# Fitting a minibinder to an acidic site on a DUF1273 protein

An acidic surface invites a positively charged partner, but charged groups give up water when an interface closes, and nearby greasy patches need a different chemistry altogether. This site on a DUF1273 domain-containing protein from Bacillota posed that problem, with glutamates and aspartates lying beside aromatic rings and an exposed strand edge. All structures and binding effects described here were computed, and none has been tested by experiment.

Target: MDIFRVSFIGHRVVYEYRQVEEELDEVIELLHRKYGFIDFNVGRNGEFDELATQAVRRFRREWEEWCELTLVEPYPVANLDIIEKSYDSVIIPTDRKCHYKAAIGERNKWLAENCDMMVVYIKRDYGGAYKCYKYAQELGVPIMNIADNIKNNYEK

Starting binder: NKWDILEFQKILLIRMIAFLRRRLKYSGKGYYYNRATRRRRRKKLKKIERMLEKINEMMRAMA

Predicted complex (target, then binder):
């Protein structure tokens, strides 16, 4: 009897900022209406991660009791005591012995393995976010790709 | 219909309390929590516990 968990994964570069922001707000609202309380897992590795984090922060400003904003880091960082103040939880799922280059991939695997749904921004078929997206598909995790909804807004 | 909505909210609040309590107690691998984060979580937990108390009061008044 667990609460609903959402992991965010996406490309480091986002071109359609405003539309991605709008889609993220809509998705978060829909998920809240369906599941109530949500644990949102985010990273700090690029523009989609930042947009997802800010979307959850907009939601949390109004609905603080109905969510947790959880940062999932690939390894310990300097100033963690400062960074964690802007999140509800911080998880470092990798072993201390994990090589730092491999740690991002391992963190991404953890995100796919430890959620009920993934919300992704995938437009290219290469890179760490894409690899994680394919891994999540292998796992059978429900996935919503924000990028699929963006093209329709530009042309009409 | 009102009773069913309150029951759903009650069950959800119970799940939320269990989740937050586990995170307060959890000292396992990978979790980081400092004193400020723990204090903030305790405060949030108290808020949610109060919400559950109010739901129970409302349901008793309808019973």
């Amino acid at each position: 009897m667990d609460i609903f968990r959402v992991s965010f994964i996406g490309h480091r570069v986002v071109y359609e900022y405003r539309q991605v922001e709008e889609e993220l707000d809509e998705v978060i609202e829909l998920l809240h209406r369906k599941y109530g309380f949500i644990d949102f897992n985010v990273g700090r590795n690029g523009e989609f991660d930042e947009l997802a984090t800010q979307a959850v922060r907009r939601f949390r400003r109004e609905w603080e009791e109905w969510c947790e904003l959880t940062l999932v880091e690939p390894y310990p960082v300097a100033n963690l005591d400062i960074i964690e103040k802007s999140y509800d939880s911080v998880i470092i799922p990798t072993d201390r012995k994990c090589h730092y280059k491999a740690a991002i991939g391992e963190r991404n695997k953890w995100l796919a393995e430890n959620c009920d749904m993934m919300v992704v921004y995938i437009k290219r078929d290469y890179g760490g976010a894409y690899k994680c997206y394919k891994y999540a598909q292998e796992l059978g995790v429900p996935i919503m790709n924000i990028a699929d909804n963006i093209k329709n807004n530009y042309e009409k | 219909n009102k009773w069913d909505i309150l029951e759903f909210q009650k069950i959800l609040l119970i799940r939320m309390i269990a989740f937050l309590r586990r995170r307060l107690k959890y000292s396992g691998k990978g979790y980081y929590y400092n004193r400020a984060t723990r204090r903030r979580r305790r405060k949030k937990l108290k808020k949610i516990e109060r919400m559950l108390e109010k739901i129970n009061e409302m349901m008793r008044a309808m019973a």

The 63-residue binder had two helices joined by a loop. Helix 1 laid M16 and F19 against target F37 and reached target D39 and E68 with R23. The loop paired with the backbone of target V90 and I92, while helix 2 offered positive charges to target E65 and E68. Each variant was made from the incumbent, the best design so far, and compared with it. Swaps always refer to binder residues.

## Helix 2 and the aromatic patch

The first variant was R41Q+I48Y, both in helix 2. R41 had formed a salt bridge with target E68 and hydrogen bonds with target S89 and the D88 backbone, while I48 had grazed target E65. The pair was a far poorer predicted binder. Q41 kept only the S89 bond, and Y48 met target F37 as binder F19 lost touch with it. The tyrosine may have crowded that patch, but this variant alone could not separate the swaps.

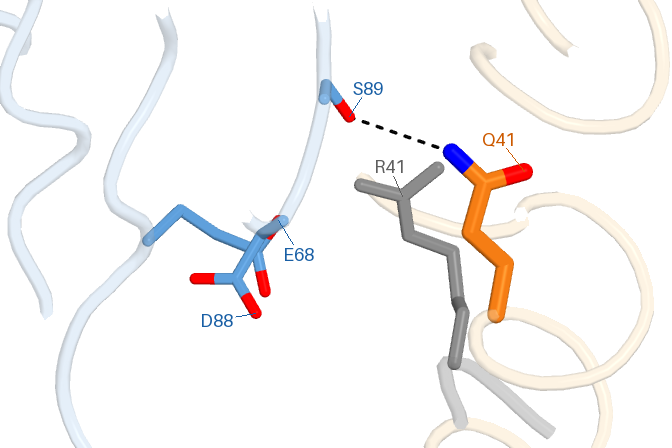
R41Q near target E68, D88 and S89, with the old side chain gray, the new one orange and target residues blue. These views use one predicted model apiece and draw its polar contacts as dashes; the text goes by what most predictions agree on, which may be fewer bonds.

T37E added a negative charge in helix 2, where threonine had brushed target E84 and D88. Predicted binding was about the same, and the starting design stayed. E37 leaned against target K85, while binder R40 lost its bond to the target Y87 backbone, perhaps an even trade.

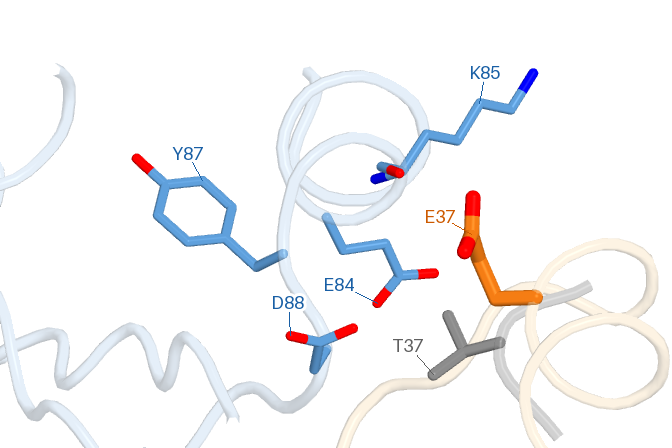
T37E with target E84, K85, Y87 and D88.

M16P replaced a helix 1 methionine nestled against target F37 and W66. The swap was expected to hurt. Proline still touched F37 but no longer reached W66. It also lacks the backbone NH that a helix relies on, so both reach and helix stability may have suffered.

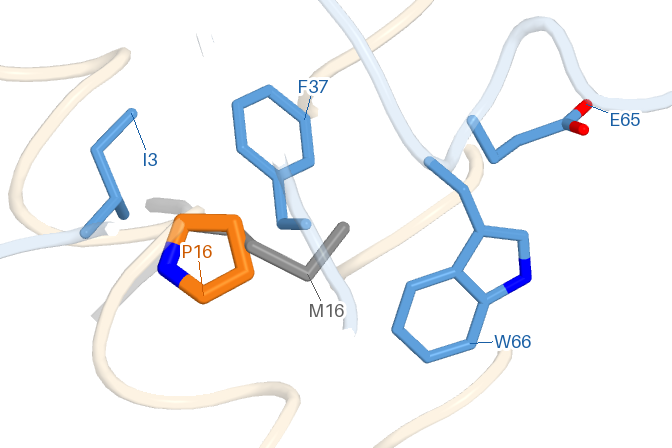
M16P with target I3, F37, E65 and W66.

R41Q was then tried alone, again removing the arginine that engaged target E68, D88 and S89. It was a better predicted binder and became the incumbent. Glutamine gave up the salt bridge but kept the hydrogen bonds to D88 and S89, and binder R23 settled against target T70. With binder R23 and K44 already serving E68, a neutral side chain may have eased crowding among positive charges. The result also pointed to I48Y as the liability in the first variant.

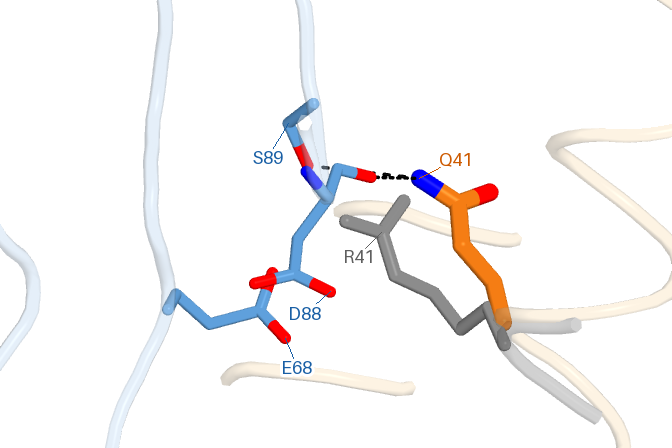
R41Q with target E68, D88 and S89.

M16R put a charge in place of the methionine lying on target F37 and W66. This was expected to hurt badly. Arginine kept F37 and gained a salt bridge and a backbone hydrogen bond with target E65, but it left W66, and binder F19 came off F37. The new polar bonds apparently could not repay the lost hydrophobic contact.

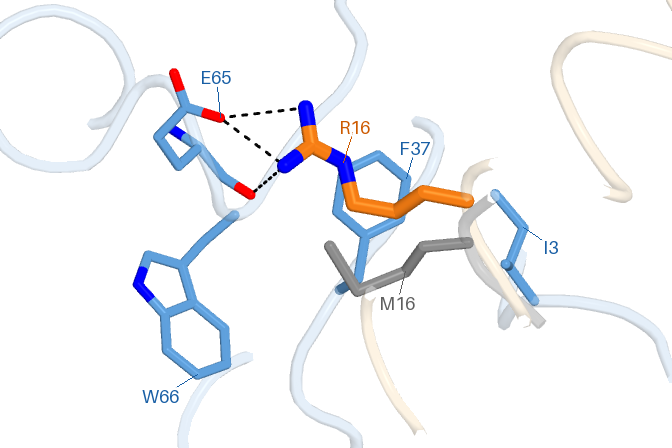
M16R with target I3, F37, E65 and W66.

## The acidic cluster and its neighbors

Q41L+K44Q changed neighboring turns of helix 2. Q41 had bonded to target D88 and S89, while K44 had paired with target E68, lain along E65 and bonded to the backbone of E64 and C67. The variant was a much poorer predicted binder. Leucine, whose side chain cannot hydrogen bond, only skimmed the surface, and Q44 held just a hydrogen bond to E68. Either loss of polar anchoring could have been responsible.

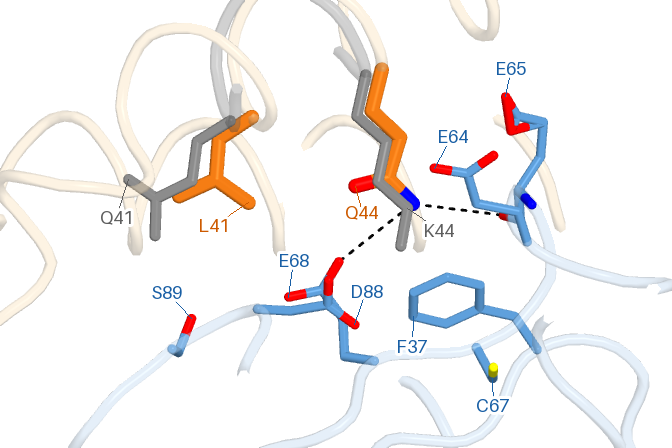
Q41L+K44Q with target E64, E65, C67, E68, D88 and S89.

M16N offered target F37 and W66 a short, neutral amide in place of methionine. It was expected to hurt severely. Asparagine touched F37 and bonded to the target E65 backbone, but missed W66. Proline, arginine and asparagine had all lost that tryptophan, suggesting that position 16 needed a long, nonpolar side chain to span both rings.

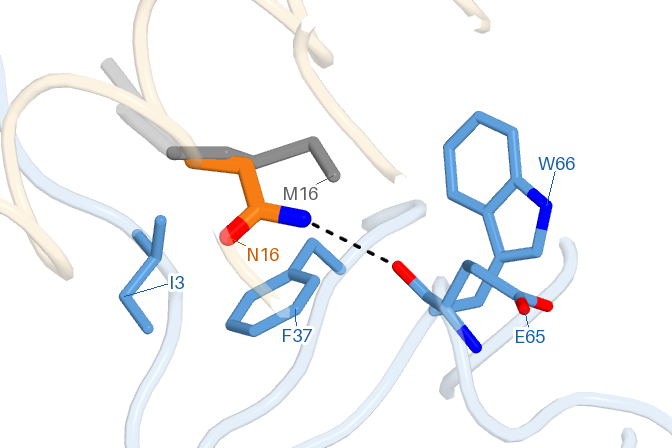
M16N with target I3, F37, E65 and W66.

G30K+T37E combined a loop swap with one in helix 2. G30 had made a backbone hydrogen bond with target I92, and T37 had lightly touched target E84 and D88. Predicted binding hardly moved, so neither swap was kept. K30 found no stable partner, but E37 bonded backbone to backbone with D88, and binder Y31 reached target P93 and W110. The loop seemed able to exchange one set of contacts for another.

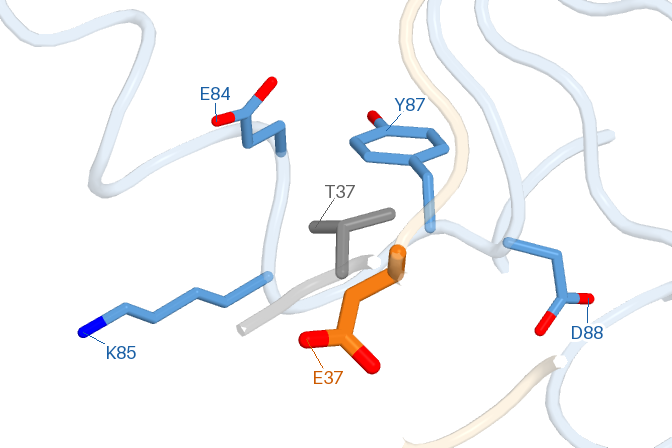
T37E with target E84, K85, Y87 and D88.

F19I removed the helix 1 ring that rested on target I3, F37 and D39. The variant was a far poorer predicted binder. It could not be placed reliably on the target, so there were no new contacts to interpret. Isoleucine is hydrophobic too, which suggested that phenylalanine's size and flat shape mattered.

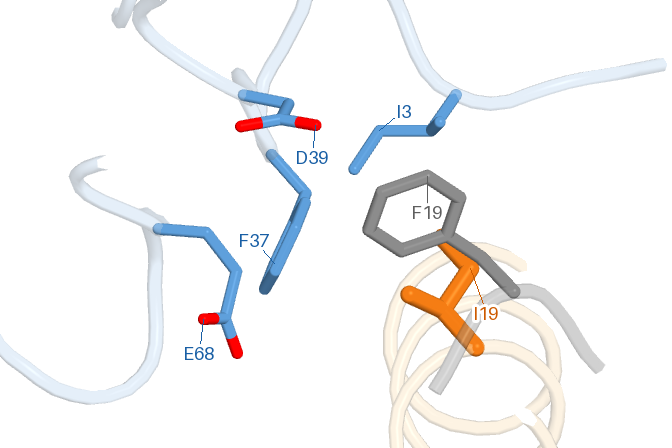
F19I with target I3, F37, D39 and E68.

## The strand edge and helix 1

Y33F took the hydroxyl off a loop tyrosine that lay against target S89. It was expected to make little difference and was not adopted. The ring stayed on S89, so the hydroxyl appeared dispensable. Binder Q41 meanwhile switched its hydrogen bonding from target D88 and S89 to E68.

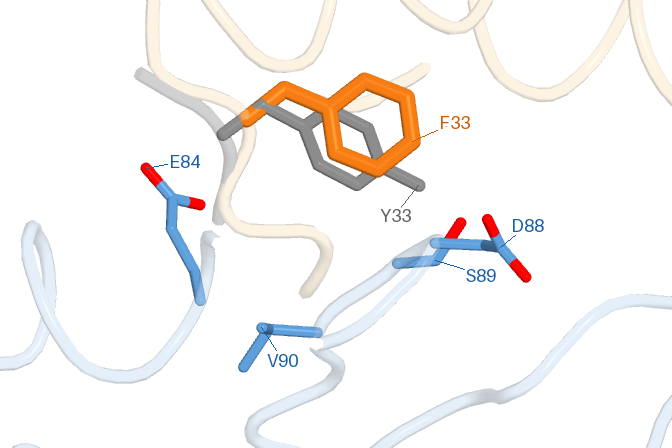
Y33F with target E84, D88, S89 and V90.

L13F+R23K altered helix 1. L13 had only brushed target W66, whereas R23 had formed salt bridges with target D39 and E68 and both touched and hydrogen bonded to T70 and S89. Together the swaps were expected to hurt greatly. F13 gained contact with W66, and K23 kept the polar bonds but fitted less closely against T70 and S89. The loop also lost backbone bonds to target V90 and I92. Either swap might have shifted the binder, and neither was tested alone.

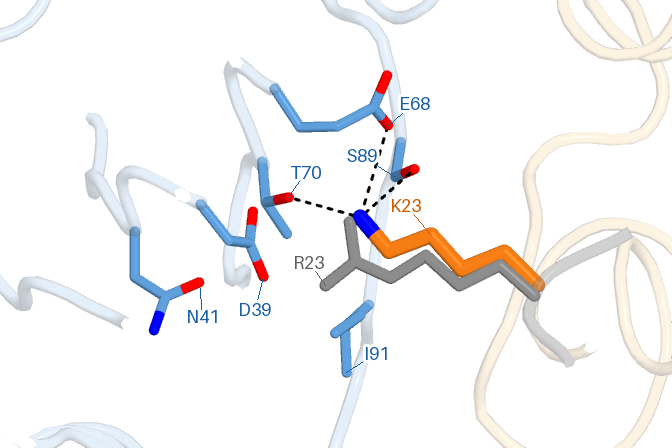
R23K with target D39, E68, T70 and S89.

Y32P+N56E changed the loop and the far end of helix 2. Y32 had lain against target L80 and E84 and paired with the V90 backbone, while N56 had no lasting target contact. The variant was about as good a predicted binder as the incumbent, which stayed. Neither new residue engaged the target, but binder Y31 moved onto target L80, E84 and I92, apparently standing in for the missing tyrosine.

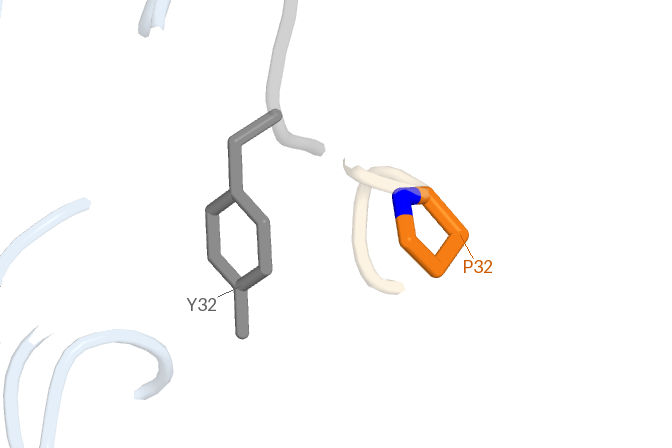
Y32P, with the old binder laid onto the new pose and no target residue close enough to be drawn.

R15V shortened a helix 1 side chain that had touched target M1 and bonded to its backbone. Predicted binding was essentially unchanged, and arginine was retained. Valine sat against target M1, D2 and I3, and binder I11 and L12 also reached M1. Nonpolar contact may have made up for the lost hydrogen bond.

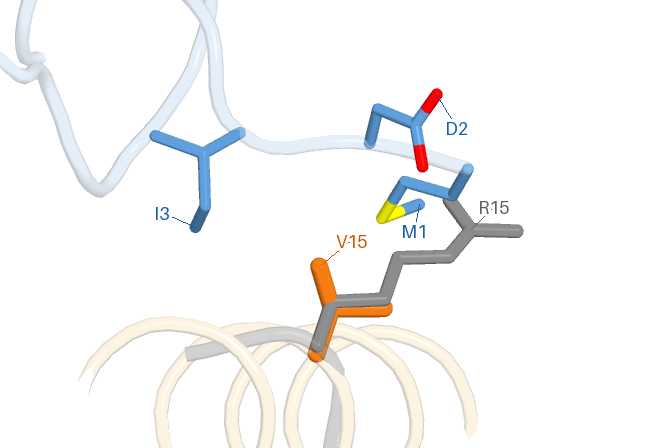
R15V with target M1, D2 and I3.

## Around the glutamates and along the loop

I48R placed a positive charge where isoleucine had grazed target E65. It was expected to hurt substantially. R48 lay along E65 and bonded to the target E64 backbone, and binder K44 lost those very contacts. The arginine seemed to compete with an existing anchor. Like the earlier tyrosine, it may have been too large for the position.

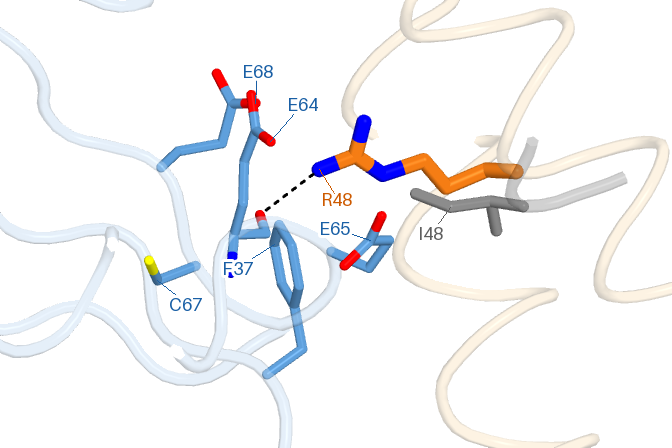
I48R with target F37, E64, E65, C67 and E68.

L20I reshaped a helix 1 side chain that rested on target E68. The expected effect was negligible, and leucine stayed. Isoleucine made only glancing contact, while binder F19 closed in on E68 and Q41 bonded to it, perhaps compensating.

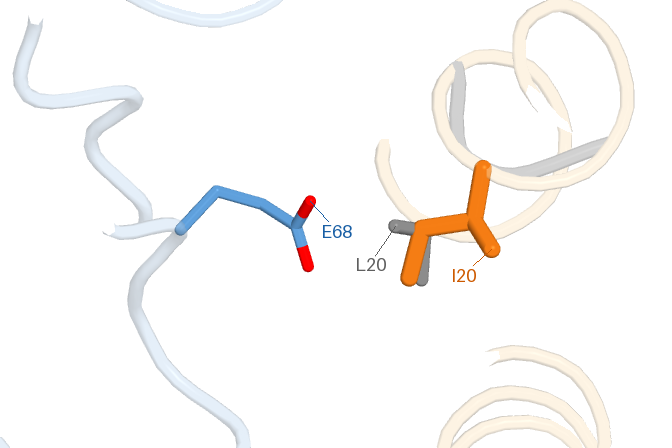
L20I with target E68.

K47P replaced a helix 2 lysine that lay along target E65 and formed a salt bridge with it. The result was a much poorer predicted binder. Proline scarcely reached E65. The lost charge pair and a proline in mid-helix were both plausible causes.

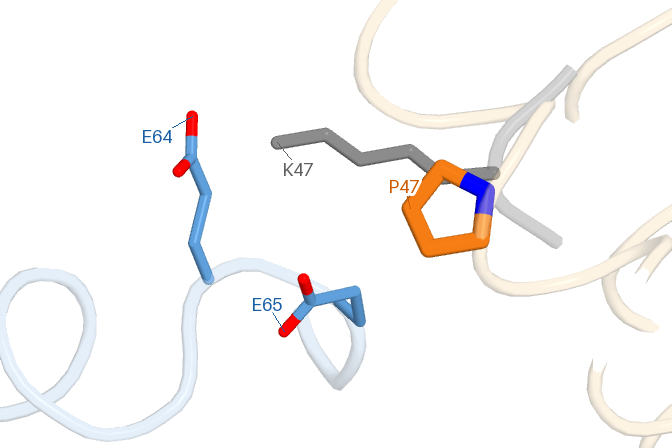
K47P with target E64 and E65.

Y33S removed the whole ring that had leaned on target S89. Predicted binding stayed about level, leaving the incumbent in place. Serine only brushed target E84, and the rest of the interface held. As the phenylalanine swap had hinted, this side chain seemed to contribute little in that loop arrangement.

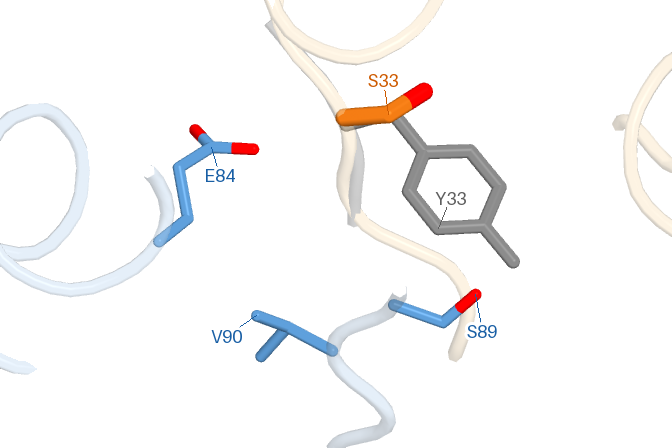
Y33S with target E84, S89 and V90.

G30K+K44R changed the glycine bonded to target I92 and the lysine engaging target E64, E65, C67 and E68. The pair was expected to hurt. K30 lost the backbone bond. R44 kept lysine's polar bonds and added a salt bridge with E65, but no longer lay snugly along it, and binder L20 and R23 loosened their contacts. Since G30K had been tolerated alongside T37E, the bulkier arginine was the likelier cause, though it was never tested alone.

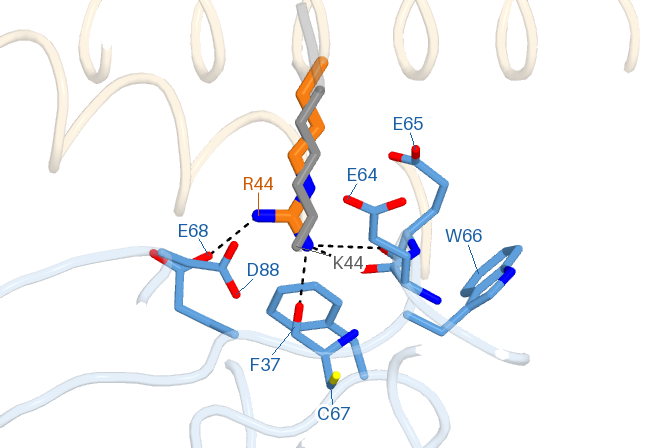
K44R with target E64, E65, C67 and E68.

Y32L+A36G made two loop residues smaller. Y32 had touched target L80 and E84 and paired with the V90 backbone, while A36 had no persistent target contact. This was a better predicted binder and became the incumbent. L32 only skimmed target S89, V90 and I91, but G36 made a backbone hydrogen bond to target E84. The loop shifted, so that binder Y31 paired with target I92 and Y33 took over the contacts with L80, E84 and V90. Glycine's flexibility may have allowed this, although the credit could not be divided between the swaps.

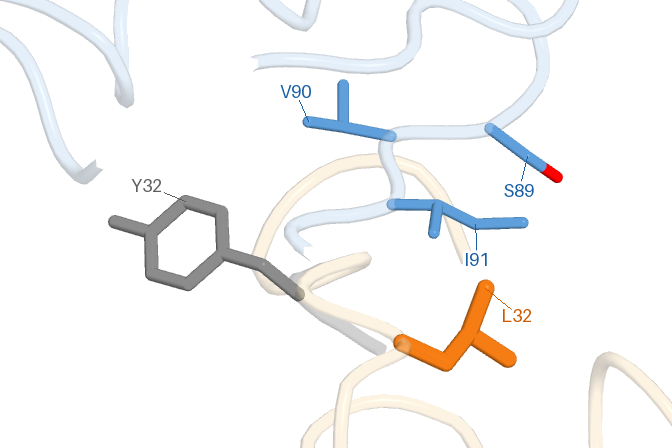
Y32L with target S89, V90 and I91, the old binder laid onto the new pose.

## The whole interface

The best design carried Y32L+A36G+R41Q. It was a far better predicted binder than the starting design, with a confidently modeled interface.

Final binder: NKWDILEFQKILLIRMIAFLRRRLKYSGKGYLYNRGTRRRQRKKLKKIERMLEKINEMMRAMA

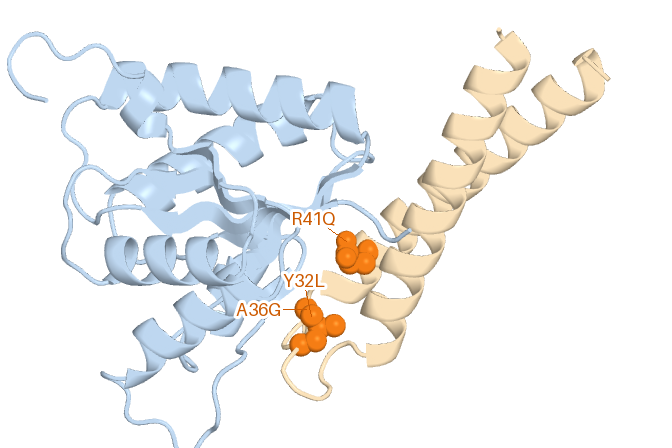
The final complex, with the target pale blue, the binder pale orange and side chains that differ from the start shown as orange spheres.

The predictions favored a nonpolar anchor on helix 1, with methionine at binder position 16 spanning target F37 and W66, and phenylalanine at 19 covering target I3 and F37. Around it they favored well-placed positive charges: binder R23 toward target D39 and E68, K44 toward E68 and the nearby backbone, and K47 toward E65. The evidence for R23 and K44 came only from paired swaps. At binder position 41, neutral glutamine was preferred to arginine.

The loop appeared to need backbone pairing with target V90 and I92 more than any particular side chain, and it did best with L32 and G36 together. Binder positions 15, 20, 33 and 37 tolerated the swaps tried, although Y33 took on a larger role in the final loop. The predictions argued against polar residues at 16, isoleucine at 19, large side chains at 48, proline within the contacting helices, and adding positive charge simply because the target was acidic.